The target was the Chemotaxis phosphatase CheX-like domain-containing protein from Bacillota.

Target sequence: MKTEQDIKKYDVLPGHVFVAALLDSVEQMSGFVLNEVQNDPESMPDHEIIGAMVLQGENAMLLTLETNKNSAAPLVSFMTGIETEALDAELLNDGITELINMVGGSARARLEATNYKFFLSVPFTLVGEGVKIVVKKRTDCFISRLVCDEIDVMLRVYKL

Starting minibinder sequence: NFRLTANILDADNKIVTLEVEVVEKPNGKHEVIIRHGDKEFRLDLDEEASFEIADNIYIEIEVSPSSDGSGKYDVTLYIFADDDDDDDDDD

Here is the predicted structure of the unmutated complex.
Amino acid sequence: MKTEQDIKKYDVLPGHVFVAALLDSVEQMSGFVLNEVQNDPESMPDHEIIGAMVLQGENAMLLTLETNKNSAAPLVSFMTGIETEALDAELLNDGITELINMVGGSARARLEATNYKFFLSVPFTLVGEGVKIVVKKRTDCFISRLVCDEIDVMLRVYKL
Amino acid sequence: NFRLTANILDADNKIVTLEVEVVEKPNGKHEVIIRHGDKEFRLDLDEEASFEIADNIYIEIEVSPSSDGSGKYDVTLYIFADDDDDDDDDD
Repeated sequence: MKTEQDIKKYDVLPGHVFVAALLDSVEQMSGFVLNEVQNDPESMPDHEIIGAMVLQGENAMLLTLETNKNSAAPLVSFMTGIETEALDAELLNDGITELINMVGGSARARLEATNYKFFLSVPFTLVGEGVKIVVKKRTDCFISRLVCDEIDVMLRVYKL
Repeated sequence: NFRLTANILDADNKIVTLEVEVVEKPNGKHEVIIRHGDKEFRLDLDEEASFEIADNIYIEIEVSPSSDGSGKYDVTLYIFADDDDDDDDDD
């Protein structure tokens, strides 16, 4: 939920729709219930896993989900039935890719009648140390951190 | 020795393989090989290759030695839309 103080900034980007989509998708995928938090600046350790999806439309956007292996493992473990200690980079990649695809689909349905209508693209996920995504241009960005005891995910939406 | 492989899009919204590889040349220098579908770029470390991943959306890829002294590499994907020069683009 956005605050009244931030309405103007977030009215340009429909970030709250993607937050709701992420919350619903994680609960559907795993049963985990995430909560949106207002935290310190992005002090989360370097992200080892970055899922991204280009949202094509008149107001093109980039959706990213950033997390670490400790957060992704319980989610993917629940989904696959594979113990967390046995998950490799490929399985974590596949799981995060499926999650971002669900989030995109859920958000698309809600935004279909708005000026932020978009078409889904194929998401891509990078797993590894030292991988970064940087939006090269100064642009509007929505940021939300979503957590439960097991999972810590940073959601970002950039206007392209 | 270093290799990254992923599936990504091309400009026609088709899935292609993205490969990033760092190899040591006989002269002791490193070569970065980036493959995006049928395209191949051969670069030095800290050089960039660019390609389109969606209608008017581009990625620039840069491979740098990790600053932490680990002997590993940082792979940075700069994502942007091909747009005008409405304002200064200070990166």

All structures and binding effects described here were predicted by computation, and none was measured in a laboratory.

## Round 1: Tyr73 and Asp83

With serine in place of the binder's Tyr73 and glutamate in place of Asp83, the target was predicted to be held more weakly. Tyr73, on strand 7, had only grazed the target's Gly130, and Asp83 had sat in a loop with no lasting contact. The variant could not be placed reliably on the target, which such faint contacts did not explain. The starting design remained the incumbent.

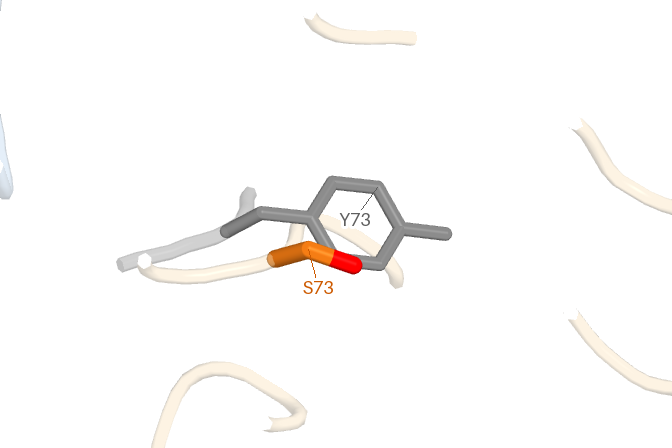
Serine (orange) in place of Tyr73 (gray), laid onto the earlier pose, with no target residue (blue in these close-ups) near enough to draw. Throughout, dashed lines are the polar contacts of just the one model drawn; the description keeps to bonds found in a majority of the models.

## Round 2: Pro26 and Ser66

The predicted binding call for glycine in place of Pro26 and lysine in place of Ser66 was no real change. Neither original loop residue had a steady target contact. Gly26 found none either, but the pose shifted and Lys66 settled against the target's Glu129, as did the binder's Lys72. Binder Thr5 and Leu77 also gained contacts, with target Asn93 and Phe124 respectively. Despite the complementary charges around Glu129, there was no net benefit, and the incumbent stayed.

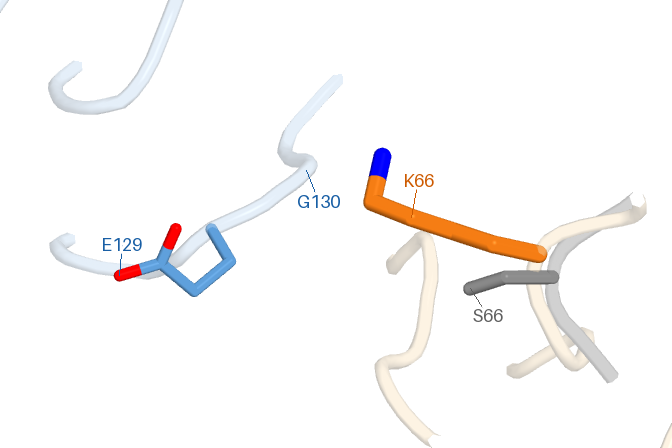
Lysine in place of Ser66, with target Glu129 and Gly130.

## Round 3: Leu9 and Ser66

A variant with glutamine in place of Leu9 and lysine in place of Ser66 was predicted to bind better than the incumbent. On strand 1, Leu9 had just brushed the target's Ser121 and Val122, whereas Gln9 rested against Val122. The pose shifted, leaving Lys66 at the fringe of target Gly130 and the binder's Lys72 against Glu129. Lys66 had brought no gain with its previous partner, which hinted at Gln9 as the contributor without proving it. Both substitutions were carried forward.

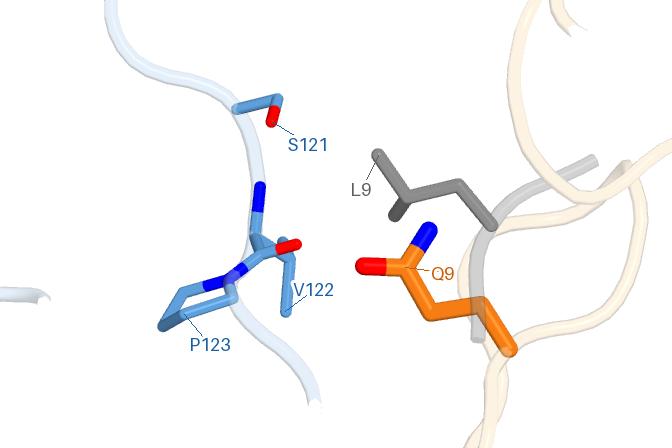
Glutamine in place of Leu9, with target Ser121, Val122 and Pro123.

## Round 4: Thr5 and Ala6

Isoleucine in place of Thr5 and lysine in place of Ala6 made a worse predicted binder than the incumbent. Position 5, previously without a steady contact, now met the target's Phe124. Ala6 had lain lightly against target Thr125 and Leu126, while the much longer Lys6 formed a salt bridge with Glu90. Meanwhile, the binder's Asp74 lost its salt bridge to target Lys132. The new contacts may have come at the expense of the overall fit, and the pair was dropped.

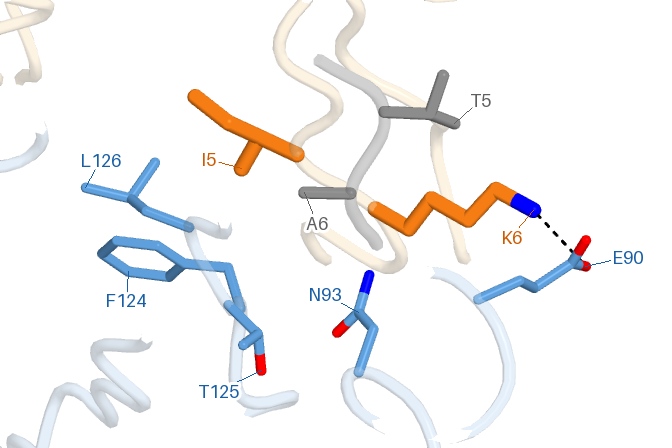
Lysine in place of Ala6 and isoleucine in place of Thr5, with the old binder laid onto the new pose beside target Glu90, Asn93, Phe124, Thr125 and Leu126.

## Round 5: Ile8 and Asp74

The computed outcome of methionine in place of Ile8 and asparagine in place of Asp74 was a large gain in binding. Like isoleucine, Met8 lay against the target's Phe124, and its flexible, unbranched chain may have fitted the ring more comfortably. Neutral Asn74 gave up the salt bridge to target Lys132 and only skimmed that residue and Gly130. The bridge was evidently dispensable, though the contacts did not explain so large a gain. This variant became the incumbent.

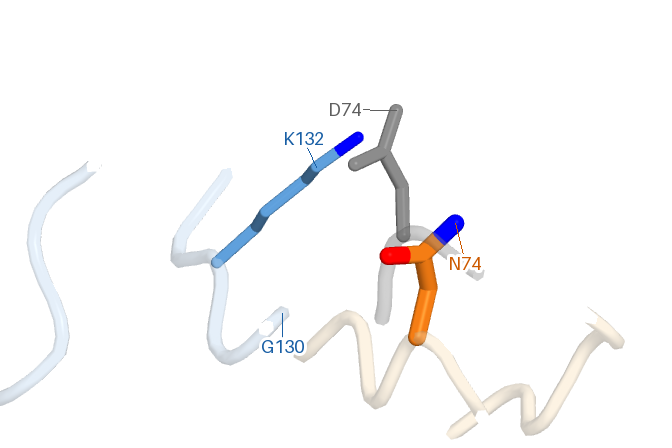
Asparagine in place of Asp74, with target Gly130 and Lys132.

## Round 6: Ala6, Asp55, Glu60 and Tyr73

With threonine in place of Ala6, valine in place of Asp55, aspartate in place of Glu60 and phenylalanine in place of Tyr73, the target was expected to be held more tightly. Thr6 turned a glancing contact into a hydrogen bond with the backbone of target Thr125, something alanine's methyl group cannot offer. Nearby, the binder's Leu4 came to rest on target Leu126.

Val55 stayed as marginal to target Gln56 as its predecessor, as did Phe73 to Glu129 and Gly130. The shorter Asp60 lost the salt bridge to target Lys136. The closer fit of strand 1 was a plausible source of the gain, but no substitution was isolated. All four were kept.

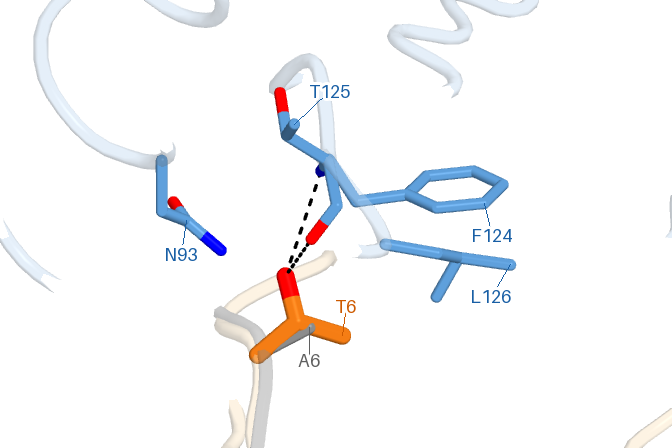
Threonine in place of Ala6, with target Asn93, Phe124, Thr125 and Leu126.

## Round 7: Asn74 and Leu77

The modelled binding call for tyrosine in place of Asn74 and tryptophan in place of Leu77 was a large loss. Tyr74 leaned on the target's Lys132, as Asn74 had in the incumbent. Trp77 retained leucine's contact with target Leu126 and its backbone hydrogen bonds to Lys132 and Val134. However, the binder's Leu4 lost its hold on Leu126, perhaps crowded out by the bulky indole ring. Neither substitution was adopted.

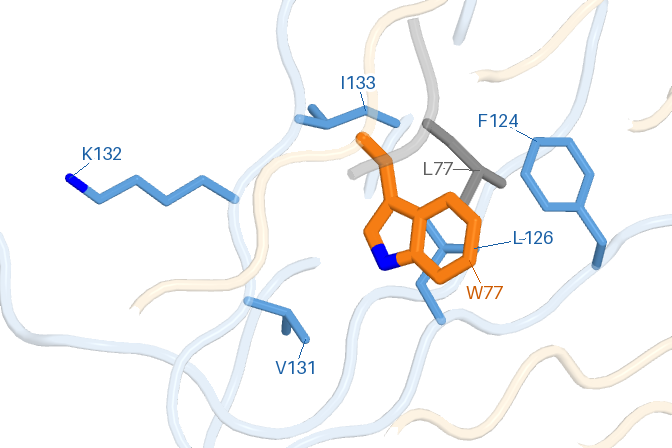
Tryptophan in place of Leu77, with target Phe124, Leu126, Val131, Lys132 and Ile133.

## Round 8: Met8, Gln9, Ile15 and Phe80

The next variant had glutamine in place of Met8, asparagine in place of Gln9, leucine in place of Ile15 and methionine in place of Phe80. Its predicted binding was judged far worse than the incumbent's.

Polar Gln8 lost contact with the target's Phe124. In the incumbent, Gln9 had touched target Ser121 and Val122 and hydrogen-bonded to the Val122 backbone; Asn9, one carbon shorter, did none of this. Leu15, on strand 2, let go of Val122, and Met80 only grazed target Lys136, where Phe80 had sat firmly. Even the unchanged Thr6 lost its hydrogen bond. The strand 1 side of the interface appeared to have peeled away, and the variant was discarded.

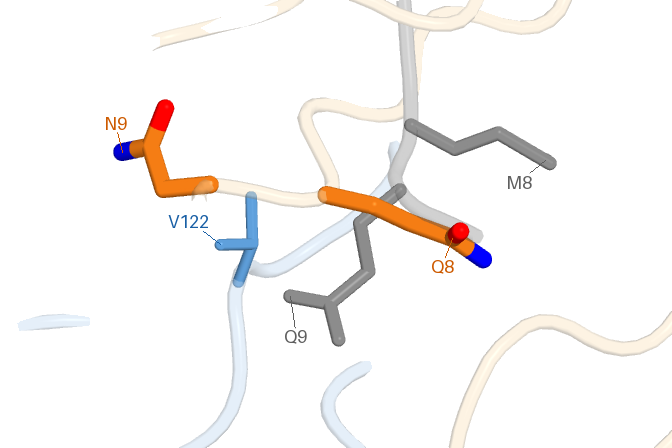
Asparagine in place of Gln9 and glutamine in place of Met8, with the old binder laid onto the new pose beside target Val122.

## Round 9: Val75 and Ala81

Aspartate in place of Val75 and leucine in place of Ala81 gave a far worse predicted binder, with no dependable placement on the target. Val75 had made backbone hydrogen bonds to target Gly130 and Lys132, and Ala81 had nestled against Leu160. Aspartate is poorly suited to beta strands and may have disrupted the pairing, while leucine may have been too large for alanine's space. The incumbent stood.

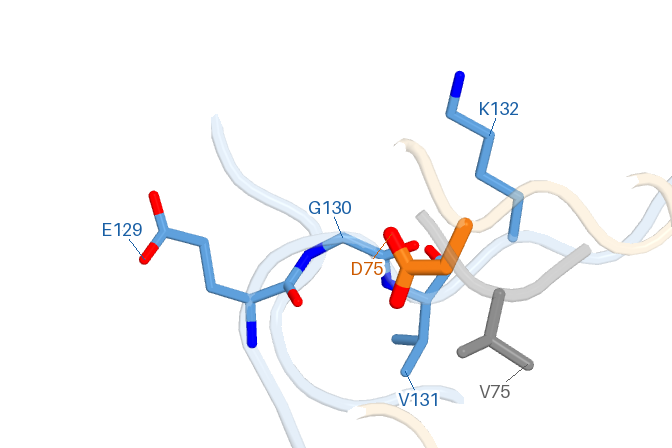
Aspartate in place of Val75, laid onto the earlier pose, with target Glu129, Gly130, Val131 and Lys132.

## Round 10: Ile57 and Asn74

The predicted outcome of threonine in place of Ile57 and serine in place of Asn74 was a large loss of binding. Ile57, on strand 6, had spanned the target's Val54 and Leu160, but the smaller, more polar threonine reached only Val54. Ser74 traded contact with target Lys132 for a hydrogen bond to the Gly130 backbone. That bond apparently could not compensate for the lost packing, and both substitutions were set aside.

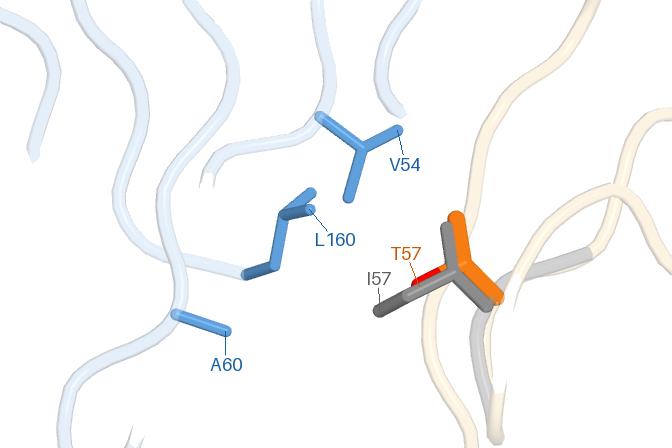
Threonine in place of Ile57, with target Val54, Ala60 and Leu160.

## Round 11: Leu4, Thr6, Leu77 and Phe80

With isoleucine in place of Leu4, valine in place of Thr6, isoleucine in place of Leu77 and glycine in place of Phe80, the target was predicted to be held far more weakly. Position 4 moved from target Leu126 to Val131. Val6 touched target Phe124 and Leu126 but, lacking a hydroxyl, lost the bond to Thr125. Ile77 kept its contacts and added target Ile133, while Gly80 had no side chain to lay against Lys136.

Elsewhere, the binder's Gln9 lost Ser121 and its hydrogen bond to Val122, and Ile57 lost Leu160. The extra hydrophobic contacts seemed poor payment for these scattered losses, and the incumbent was retained.

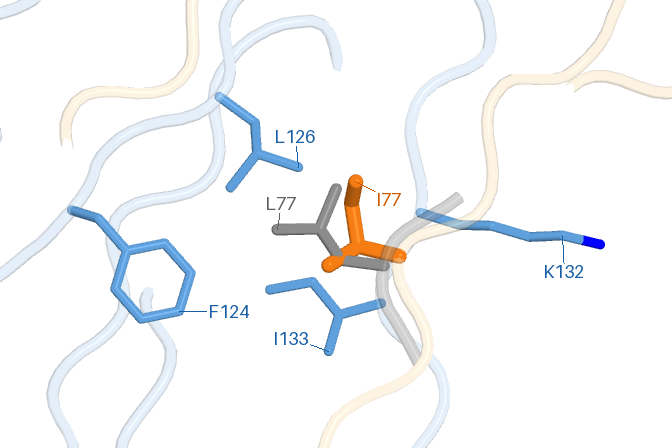
Isoleucine in place of Leu77, with target Phe124, Leu126, Lys132 and Ile133.

## Round 12: Asn1 and Asp91

The computed binding call for glycine in place of Asn1 and asparagine in place of Asp91 was essentially no change. Neither end of the binder engaged the target steadily, before or after, which probably explained the indifference. Neither substitution was kept.

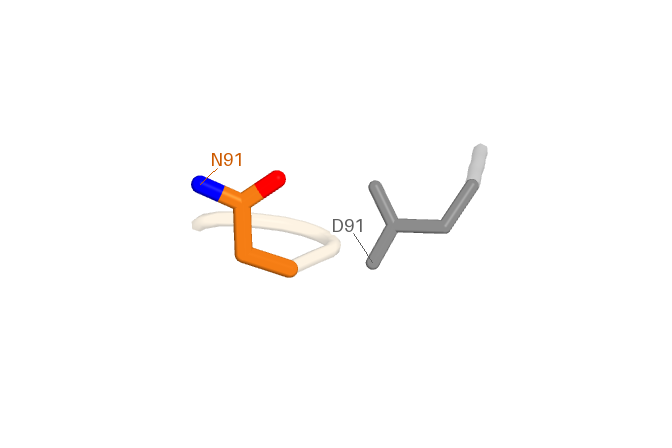
Asparagine in place of Asp91, with the old binder laid onto the new pose and no target residue near enough to draw.

## Round 13: Asn7 and Asp44

A variant with lysine in place of Asn7 and asparagine in place of Asp44 was judged about equivalent to the incumbent in predicted binding. Lys7, like Asn7, only skirted the target's Pro123 and Phe124, and loop position 44 remained without a steady contact. The binder's Thr6 picked up target Leu126 to no clear benefit, so the incumbent stayed.

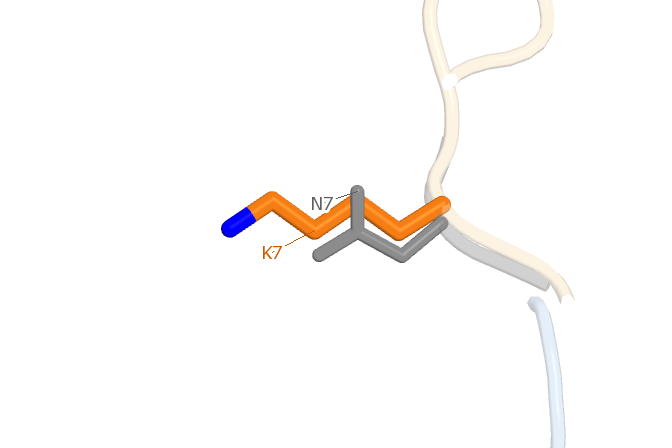
Lysine in place of Asn7, with no target residue near enough to draw.

## Round 14: Asn7 and Lys39

Lysine in place of Asn7 and glutamine in place of Lys39 made about as good a predicted binder as the incumbent. Position 7 again stayed peripheral to target Pro123 and Phe124, and position 39, on strand 4, had no lasting contact in either form. This second neutral result suggested that position 7 tolerated a positive charge. The pair was not carried forward.

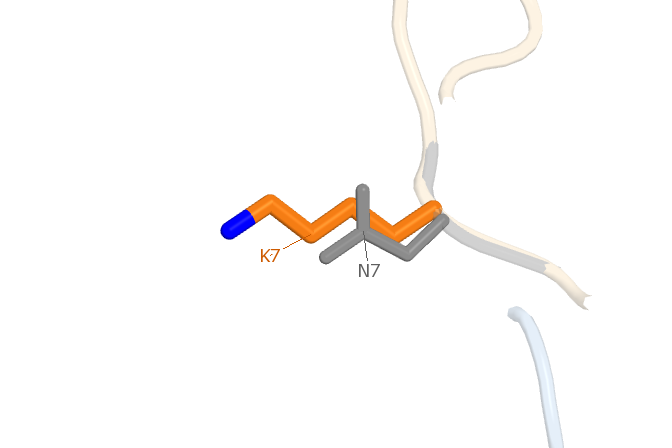
Lysine in place of Asn7, again with no target residue in drawing range.

## Round 15: Lys66, Asn74, Leu77 and Phe80

The predicted outcome of valine in place of Lys66, glycine in place of Asn74, glutamate in place of Leu77 and isoleucine in place of Phe80 was a large loss of binding, with no trustworthy model of the complex. Lys66 had been marginal to target Glu129 and Gly130, but Asn74, Leu77 and Phe80 had rested on Lys132, Leu126 and Lys136, respectively. A charge facing hydrophobic Leu126 and a flexible glycine in the pairing strand were both plausible causes. The variant was dropped.

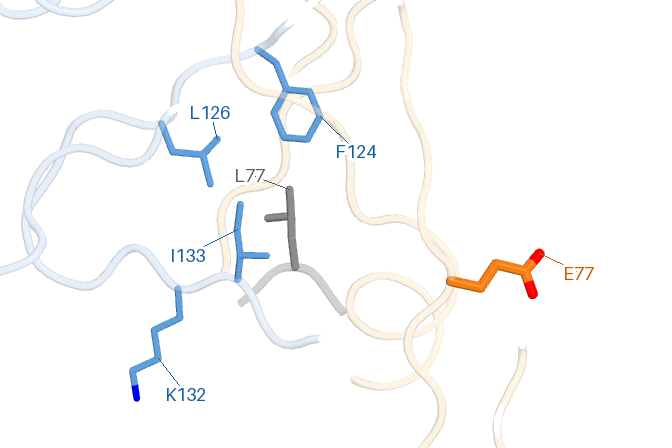
Glutamate in place of Leu77, laid onto the earlier pose, with target Phe124, Leu126, Lys132 and Ile133.

## What the target wanted

The best design came from round 6. It carried Thr6, Met8, Gln9, Val55, Asp60, Lys66, Phe73 and Asn74, had a confidently modelled interface, and was predicted to bind far better than the start.

Its sequence was: NFRLTTNMQDADNKIVTLEVEVVEKPNGKHEVIIRHGDKEFRLDLDEEASFEIAVNIYIDIEVSPKSDGSGKFNVTLYIFADDDDDDDDDD

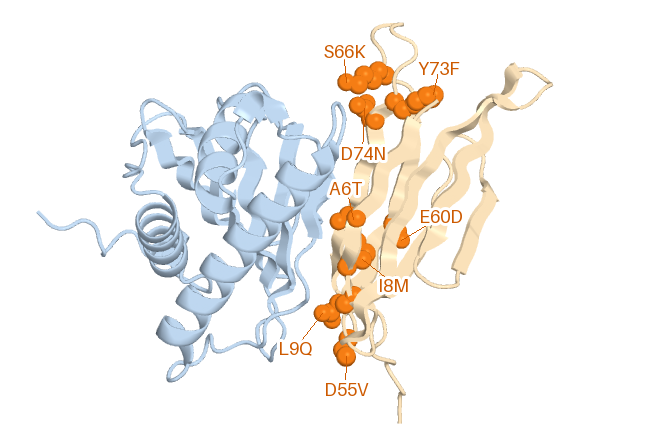
The whole final complex, with the target pale blue, the binder pale orange and side chains that differ from the start as orange spheres.

Because substitutions always came in groups, the preferences at single positions remained inferences. The predictions favored a binder strand paired with the target's strand edge, with Val75, Leu77 and Ile79 making backbone hydrogen bonds along target Gly130, Lys132 and Val134. Around it, they favored well-sized hydrophobic side chains: Leu4 and Leu77 on the target's Leu126, Met8 on Phe124, Ile15 on Val122, Ile79 on Leu62 and Ile133, Ile57 across Val54 and Leu160, and a small Ala81 beside Leu160.

On strand 1, they favored polar side chains that could reach the target's backbone, with Thr6 bonding to Thr125 and Gln9 to Val122. The binder's Asn74 and Phe80 lay against target Lys132 and Lys136, whose salt bridges proved dispensable, while binder Lys72 formed one with Glu129.

The predictions disfavored variants with acidic residues at binder position 75 or 77, extra bulk at 77 or 81, polar residues at 8 or 57, a shortened polar side chain at 9, or glycine in the pairing strand.